# Tuning a minibinder against a LysR family transcriptional regulator

The target is a bacterial LysR family transcriptional regulator.

Target sequence: GYKVLKNQQKLMYLESIELYSNITKAAAHLFISQPYLSKVIKQLENELEIKLIQSQGHQTFLTYAGQRYLFYLKEIDMIERQMAKELYLIR

Starting binder: GFQKELIKIGKKILKLLDKAKKDPDFDKDYEAQMKKMLKMAKKGELNEELLKYAQGLLLMVEDHDEPIYLDIAKEVEKYIKVAEKAVAAQ

Modelled complex:
Amino acid sequence: GYKVLKNQQKLMYLESIELYSNITKAAAHLFISQPYLSKVIKQLENELEIKLIQSQGHQTFLTYAGQRYLFYLKEIDMIERQMAKELYLIR
Amino acid sequence: GFQKELIKIGKKILKLLDKAKKDPDFDKDYEAQMKKMLKMAKKGELNEELLKYAQGLLLMVEDHDEPIYLDIAKEVEKYIKVAEKAVAAQ
């Protein structure tokens, strides 16, 4: 079985797919296998009960839901970084 | 040096991956990626690309729950540490 993906992994994977519009190229950019990338995205979609990517021919795009999910993952990442920086400065 | 150490760790990772093949979730590309890394190390190609392949392999194997993957991940982490030193020494 697989563990639940961390937000950083979700961000990394979805950003790569958005950037390359091709799941094979996205996986290559991350130096991981395409079957692995496809499987973990499918698992994430099943957990969320919504499609995050869609294929059209040889291209793979984020759905609207995928774009929104990626947007919020970026926002969470920024907030967590800001929180860590503020707590460090308080020390 | 670093080349000999990476080859040694890489061969150990391949043996562990061979044992993991019995897992229905096993991805044959894990083995293929480690074989590519071994070929690079044997040629003396101890570079950023090798390090990136090792980091990618860690990402993939860390996601598995089965105990064999804990052993694999531990060895890949050792591999990454040596590869980082090899790259930094250039």
């Amino acid at each position: 079985g697989y563990k639940v993906l961390k937000n950083q992994q979700k961000l990394m994977y979805l950003e790569s797919i958005e950037l390359y519009s091709n799941i094979t190229k996205a996986a290559a950019h991350l130096f991981i296998s395409q079957p692995y990338l496809s499987k973990v995205i499918k698992q994430l979609e099943n957990e969320l009960e919504i499609k995050l990517i869609q294929s059209q021919g040889h291209q793979t795009f984020l759905t609207y839901a995928g774009q929104r999910y990626l947007f919020y993952l970026k926002e969470i990442d920024m907030i967590e970084r800001q929180m860590a920086k503020e707590l460090y400065l308080i020390r | 040096g670093f080349q000999k150490e990476l080859i040694k760790i890489g061969k150990k990772i391949l043996k562990l991956l061979d044992k993991a093949k019995k897992d229905p979730d096993f991805d044959k590309d894990y083995e293929a990626q480690m074989k590519k890394m071994l070929k690079m190390a044997k040629k003396g190609e101890l570079n950023e690309e090798l390090l990136k392949y090792a980091q990618g392999l860690l990402l993939m194997v860390e996601d598995h729950d089965e105990p064999i993957y804990l052993d694999i991940a531990k060895e890949v982490e050792k591999y990454i540490k040596v590869a980082e030193k090899a790259v930094a020494a250039q």

Every structure and binding effect below is computed, not measured.

## 1. L57Y/D65G

The binder's L57, in helix 3, grazes target F31, while its loop residue D65 rests against target G1 and shares a backbone hydrogen bond with it. If L57Y/D65G is introduced, binding is predicted to weaken. Y57 adds no contact, G65 hardly reaches target G1, and the binder's E66 loses its bond there too. Glycine may make this loop too flexible.

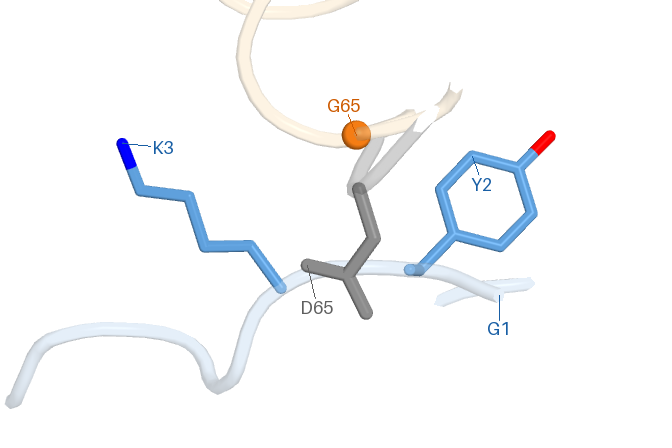
D65G near target G1, Y2 and K3, with the old side chain in gray, the new in orange and target residues in blue. In every panel, a dashed line is a polar contact in that particular model; the text goes by what most predictions agree on, which may be fewer bonds.

## 2. Q33K/E49R/L59F

Binder Q33, in helix 2, hydrogen-bonds to the backbone of target F31. In helix 3, E49 brushes that same residue, and L59 lightly contacts target Q9, M12, Y13, I32 and Y36. The model suggests that these changes leave affinity far lower. No reliable binding arrangement emerges, so the contacts can't assign blame.

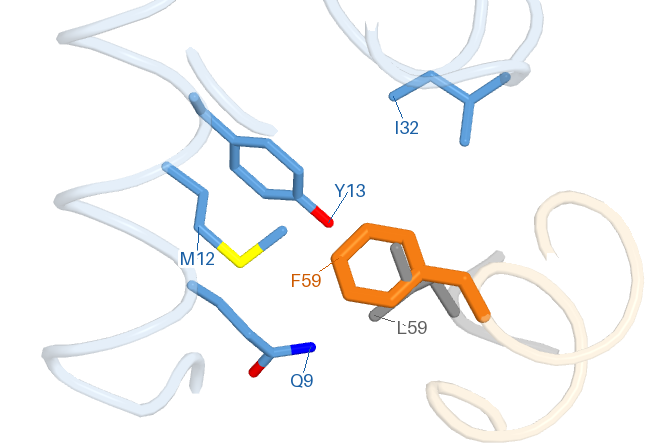
L59F beside target Q9, M12, Y13 and I32.

## 3. D25E/Q33S/L59R

This candidate changes binder Q33 and L59 along with loop residue D25, which bonds to the backbone of target G1. According to the prediction, it is much worse at holding the target. Its placement is uncertain, but arginine's charge probably suits the largely hydrophobic surroundings of position 59 poorly.

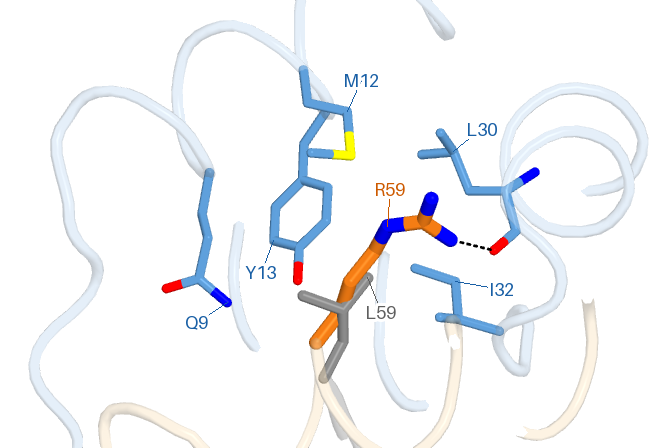
L59R among target Q9, M12, Y13, L30 and I32.

## 4. M60S/D63F

In binder helix 3, M60 lies against target I32, S33 and Y36, while D63 hydrogen-bonds to target K3, Q9 and Y36. With M60S/D63F applied, binding is expected to drop sharply. The modelled complex is unreliable, though serine plausibly gives up too much packing surface, and phenylalanine can't make aspartate's side-chain hydrogen bonds.

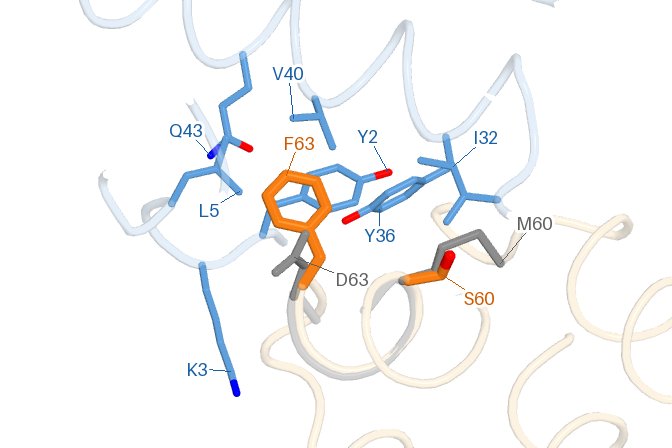
M60S/D63F with target residues including K3, L5, I32 and Y36.

## 5. D25E/Y53R

Binder D25 bonds to target G1, and Y53 in helix 3 leans on target F31. The predicted effect of D25E/Y53R is a decrease in binding. R53 keeps its packing and L59 gains a backbone bond to target Y36, but E25 has no lasting contact. The longer acid may be out of position for the old bond.

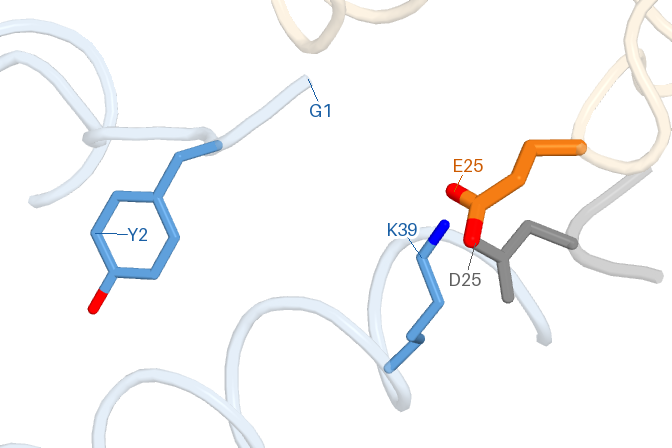
D25E near target G1, Y2 and K39.

## 6. D27N/D29E/Y53R

The binder's loop residue D27 skims target S33, P35 and Y36, D29 in helix 2 sits against target S33, and Y53 meets target F31. These changes would seem to leave predicted affinity much lower. With no dependable structure the cause stays open, and the starting design remains the parent.

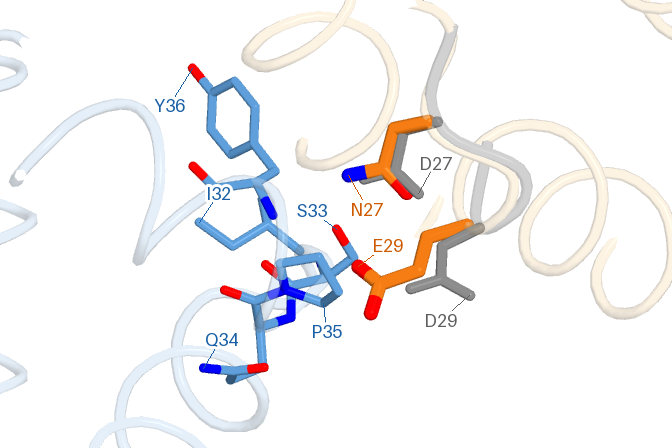
D27N/D29E overlaid on the parent's pose, near target S33, P35 and Y36.

## 7. G1M/E62N/V87I

Binder G1 at the N-terminus and V87 in helix 4 make no lasting target contact, and E62 in helix 3 only grazes target K3. If these changes go in, binding is predicted to improve, and this candidate becomes the parent.

N62 just brushes target K6 and Q9. Elsewhere, D27 now packs against target Y36 and forms a salt bridge with target K39, and binder Y30 bonds to target Y36, although D29 and D65 lose some packing. The binder may be settling into a better fit, but no single change can take the credit.

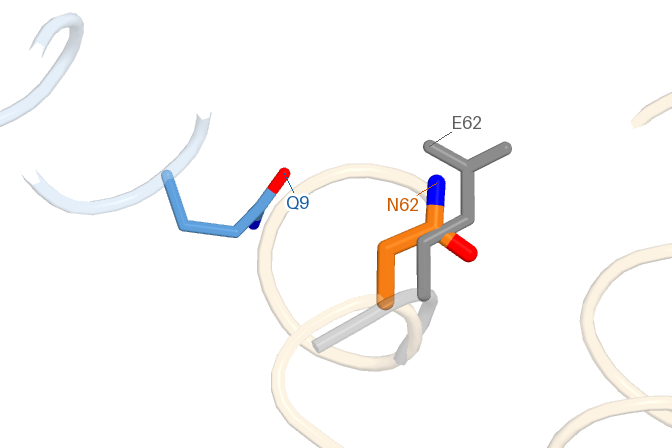
E62N near target Q9, with the old binder overlaid on the new pose.

## 8. D29E/L59F

In this parent, D29 hydrogen-bonds to target S33, while L59 nestles against target M12, Y13 and L30 and makes a backbone bond to target Q9. The model puts affinity far lower with D29E/L59F. E29 keeps its bond and adds packing, but F59 packs only against target M12, and Y30 loses its bond to target Y36. The rigid ring probably fits this patch less well than leucine.

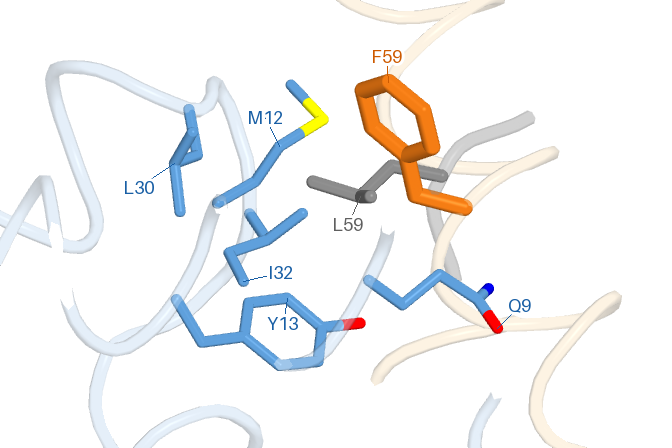
L59F among target Q9, M12, Y13, L30 and I32.

## 9. K52E/L59A

Binder K52, in helix 3, lies against target F31, and L59 covers target M12, Y13 and L30. By the prediction, K52E/L59A leaves the binder with a much poorer grip. No trustworthy pose results, but alanine is likely too small to cover the hydrophobic patch, and the charge reversal may add to the cost.

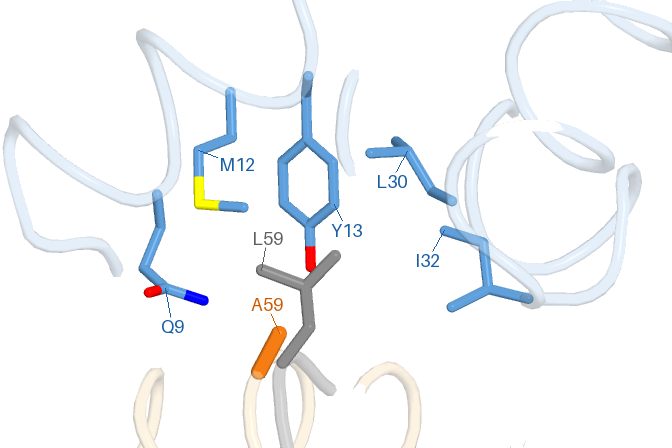
L59A overlaid on the parent's pose, near target M12, Y13 and L30.

## 10. D27K/L59A

Here L59A comes with a change to binder D27, the partner of target Y36 and K39. Apply both, and computed binding goes down. The binder shifts, bringing its F26 against target P35 and K39. K27 makes no stable contact, and A59 has only a backbone bond to target Y36. Lost packing and repulsion between the lysines could both contribute.

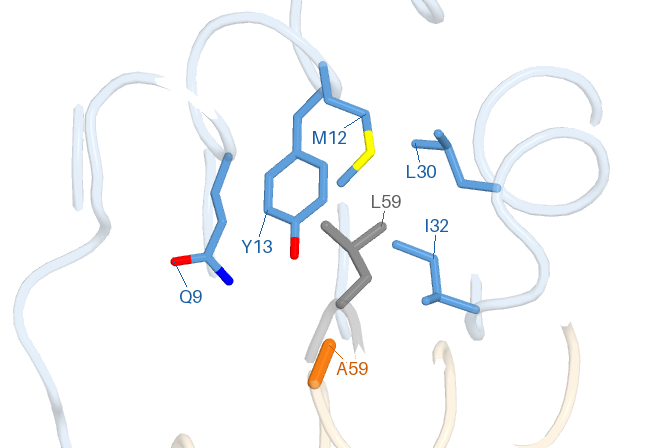
L59A beside target M12, Y13 and L30.

## 11. D29E/M60R/D65W

Binder D29 bonds to target S33, M60 presses on target I32 and Y36, and D65 grazes target K6. For this trio, the forecast is a large decrease in binding. The binder can't be placed with confidence, though putting a charge against methionine's hydrophobic partners is a plausible problem.

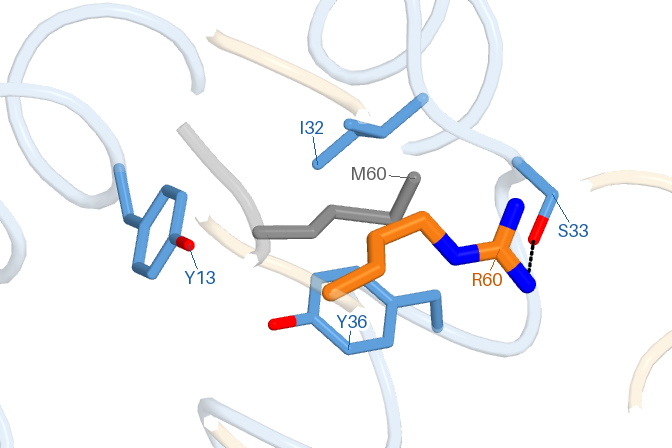
M60R near target Y13, I32, S33 and Y36.

## 12. Y30F/L59F

Binder Y30, in helix 2, both packs against and hydrogen-bonds to target Y36, while L59 occupies its hydrophobic patch. Y30F/L59F appears to leave modelled affinity far lower. F30 still packs but lacks the hydroxyl for the bond, and F59 again loses its packing with target Y13 and L30. Either loss could matter, and new backbone bonds to target K3 don't compensate.

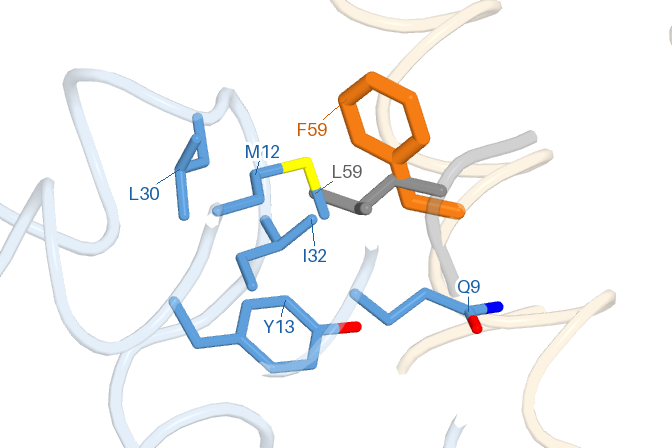
L59F facing target M12, Y13 and L30.

## 13. G56W/L59H/D65G

Binder G56, in helix 3, sits close to target L30, F31 and I32, a turn from L59, while D65 brushes target K6. Introduce these changes, and binding is expected to weaken greatly. There is no reliable structure to inspect, but tryptophan may crowd the interface, and histidine is a polar substitute for leucine.

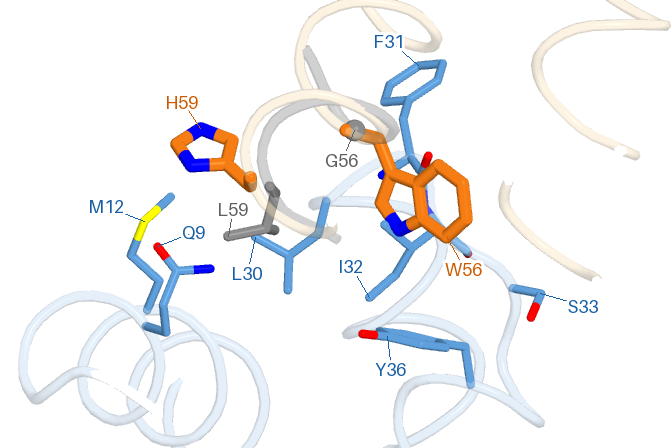
G56W/L59H overlaid on the parent's pose, near target M12, L30, F31 and I32.

## 14. L59I/N62D

Binder L59 contacts target M12, Y13 and L30, and N62 skims target K6 and Q9. The model suggests much lower affinity after L59I/N62D. I59 packs against target M12 and I32, and D62 forms a salt bridge with target K3, but D27 loses its hold on target Y36 and K39. Isoleucine's different branching or the new charge pair may pull the binder out of its better fit.

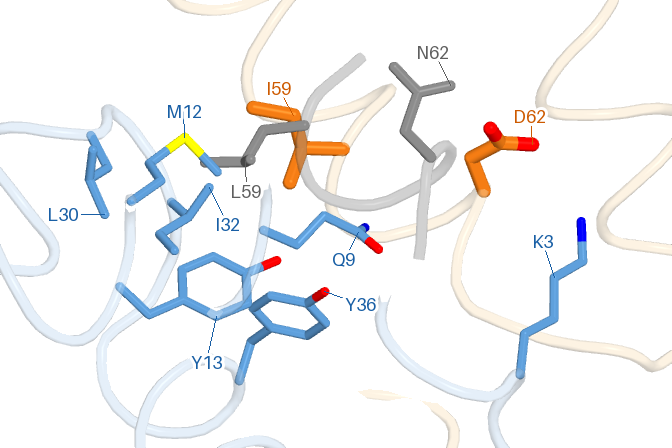
L59I/N62D with target residues including K3, M12 and I32.

## 15. Q3K/N62S

Binder Q3, in helix 1, has no consistent target contact, and N62 has only light ones. According to the prediction, Q3K/N62S makes the binder worse at holding the target. S62 gains a backbone bond to target K3, while D27 trades target Y36 and K39 for a bond to target S33. That exchange is probably unfavorable.

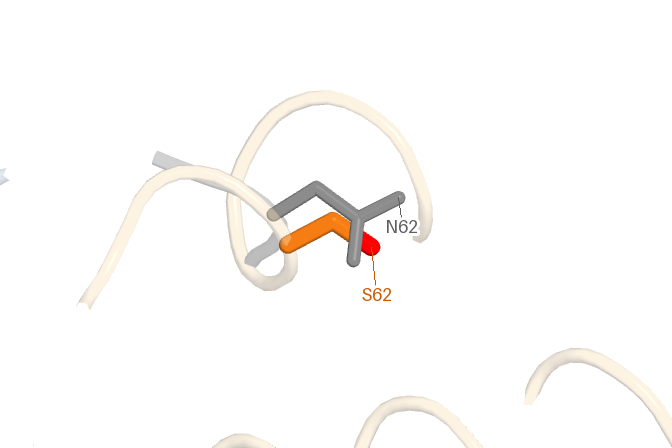
N62S with the old binder overlaid on the new pose and no target residue near enough to draw.

## 16. D29E/N62F

Binder D29 bonds to target S33, and N62 lies just within reach of target K6 and Q9. If D29E/N62F is applied, predicted binding stays about flat, so the parent is kept. F62 packs against target K6 and Q9, and E29 keeps its bond while adding packing. However, Y30 loses its bond to target Y36, and D63 its bond to target Q9, so gains and losses may cancel.

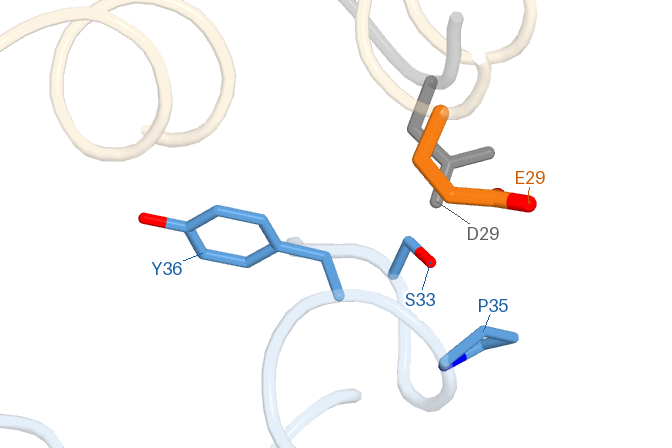
D29E beside target S33, P35 and Y36.

## 17. D27N/N62E

This candidate neutralizes binder D27, which pairs with target K39, and restores glutamate at the lightly engaged position 62. The computed change in binding is a decrease. N27 loses the salt bridge, E62 merely grazes target K3, and Y30 lets go of target Y36. This suggests the contacts gained in candidate 7 matter, though either change could undo them.

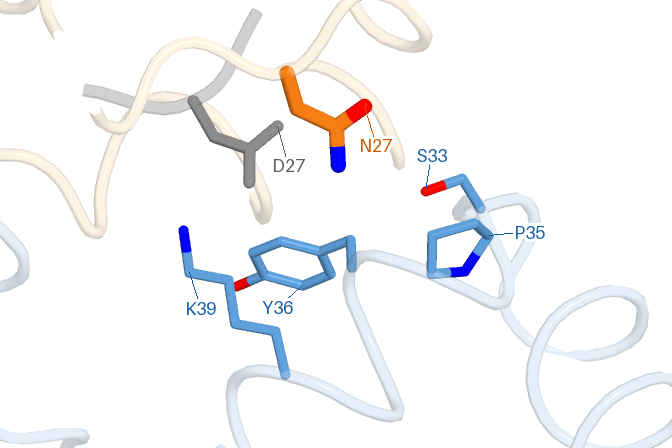
D27N near target S33, P35, Y36 and K39.

## 18. D65N/Y79F

The binder's loop residue D65 only brushes target K6, and Y79 in helix 4 makes no lasting target contact. It would seem that D65N/Y79F leaves predicted affinity higher, making this the new parent. N65 hydrogen-bonds to target K6, and N62 adds a backbone bond to the same residue, while F79 stays uninvolved. The amide may position the loop better, though an indirect effect of Y79F can't be excluded.

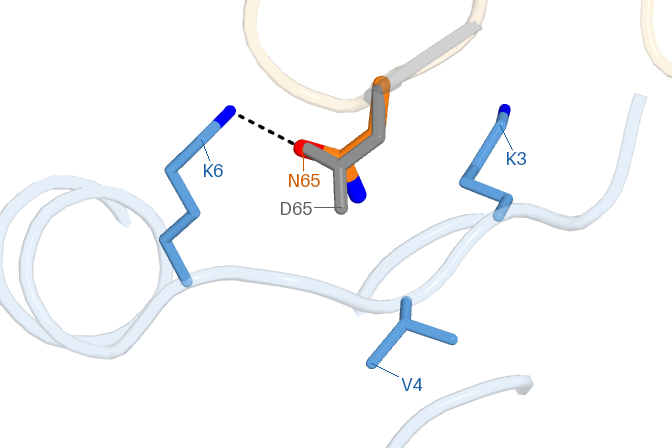
D65N beside target K3, V4 and K6.

## 19. D18E/E77R

Neither binder D18 in helix 1 nor E77 in helix 4 consistently touches the target. If D18E/E77R is introduced, binding is predicted to weaken sharply. The new residues make no stable contact either, yet D27 loses target Y36 and K39, and binder D23 loses its bond to target G1. The contacts don't explain how these changes cause that.

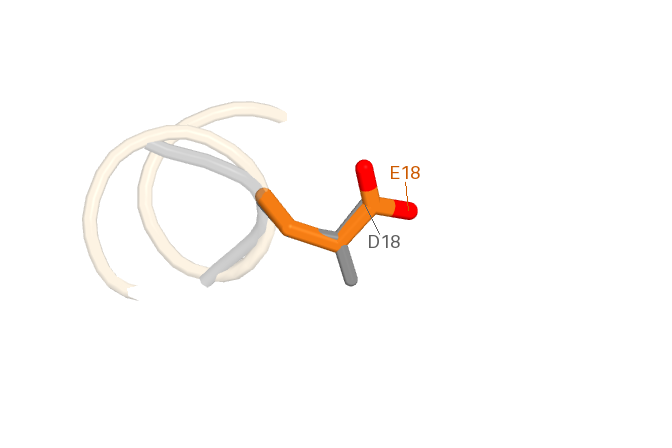
D18E with the old binder overlaid on the new pose and no target residue within drawing range.

## What this target wants from a binder

The best design is candidate 18, which carries G1M/E62N/D65N/Y79F/V87I. It is predicted to bind far better than the start, with a confidently modelled interface.

Final binder: MFQKELIKIGKKILKLLDKAKKDPDFDKDYEAQMKKMLKMAKKGELNEELLKYAQGLLLMVNDHNEPIYLDIAKEVEKFIKVAEKAIAAQ

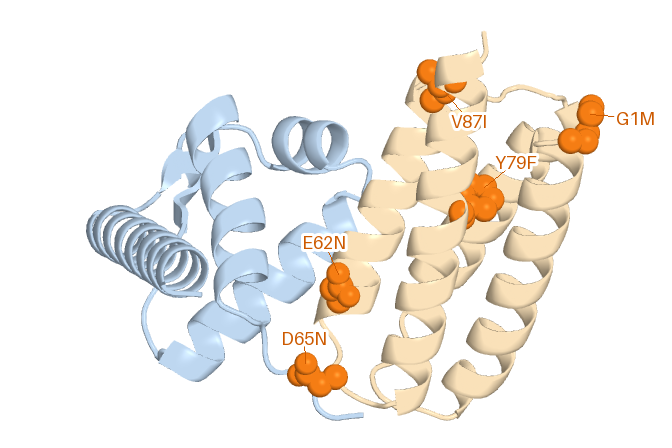
The final complex, with the target in pale blue, the binder in pale orange and side chains that differ from the start as orange spheres.

Every candidate combines changes, so preferences at single positions are inferences. The predictions favor a hydrophobic center on binder helix 3, with leucine at 59 against target M12, Y13 and L30, and methionine at 60 against target I32 and Y36. Nearby, the binder's K52 and Y53 pack against target F31, and its Q33 bonds to that residue's backbone.

Around this center, they favor well-placed polar groups: aspartate at 27 for target K39, an acid at 29 for target S33, tyrosine at 30 for target Y36, and aspartate at 63 for target Q9, Y13 and Y36. Neutral asparagines at 62 and 65 suit the area around target K6, though phenylalanine at 62 is tolerated alongside D29E.

The predictions argue against replacing L59, even with isoleucine, and against serine or arginine at 60, an acid at 62, or glycine at 65. They also disfavor new contacts that come at the expense of the binder's hold on target Y36 and K39.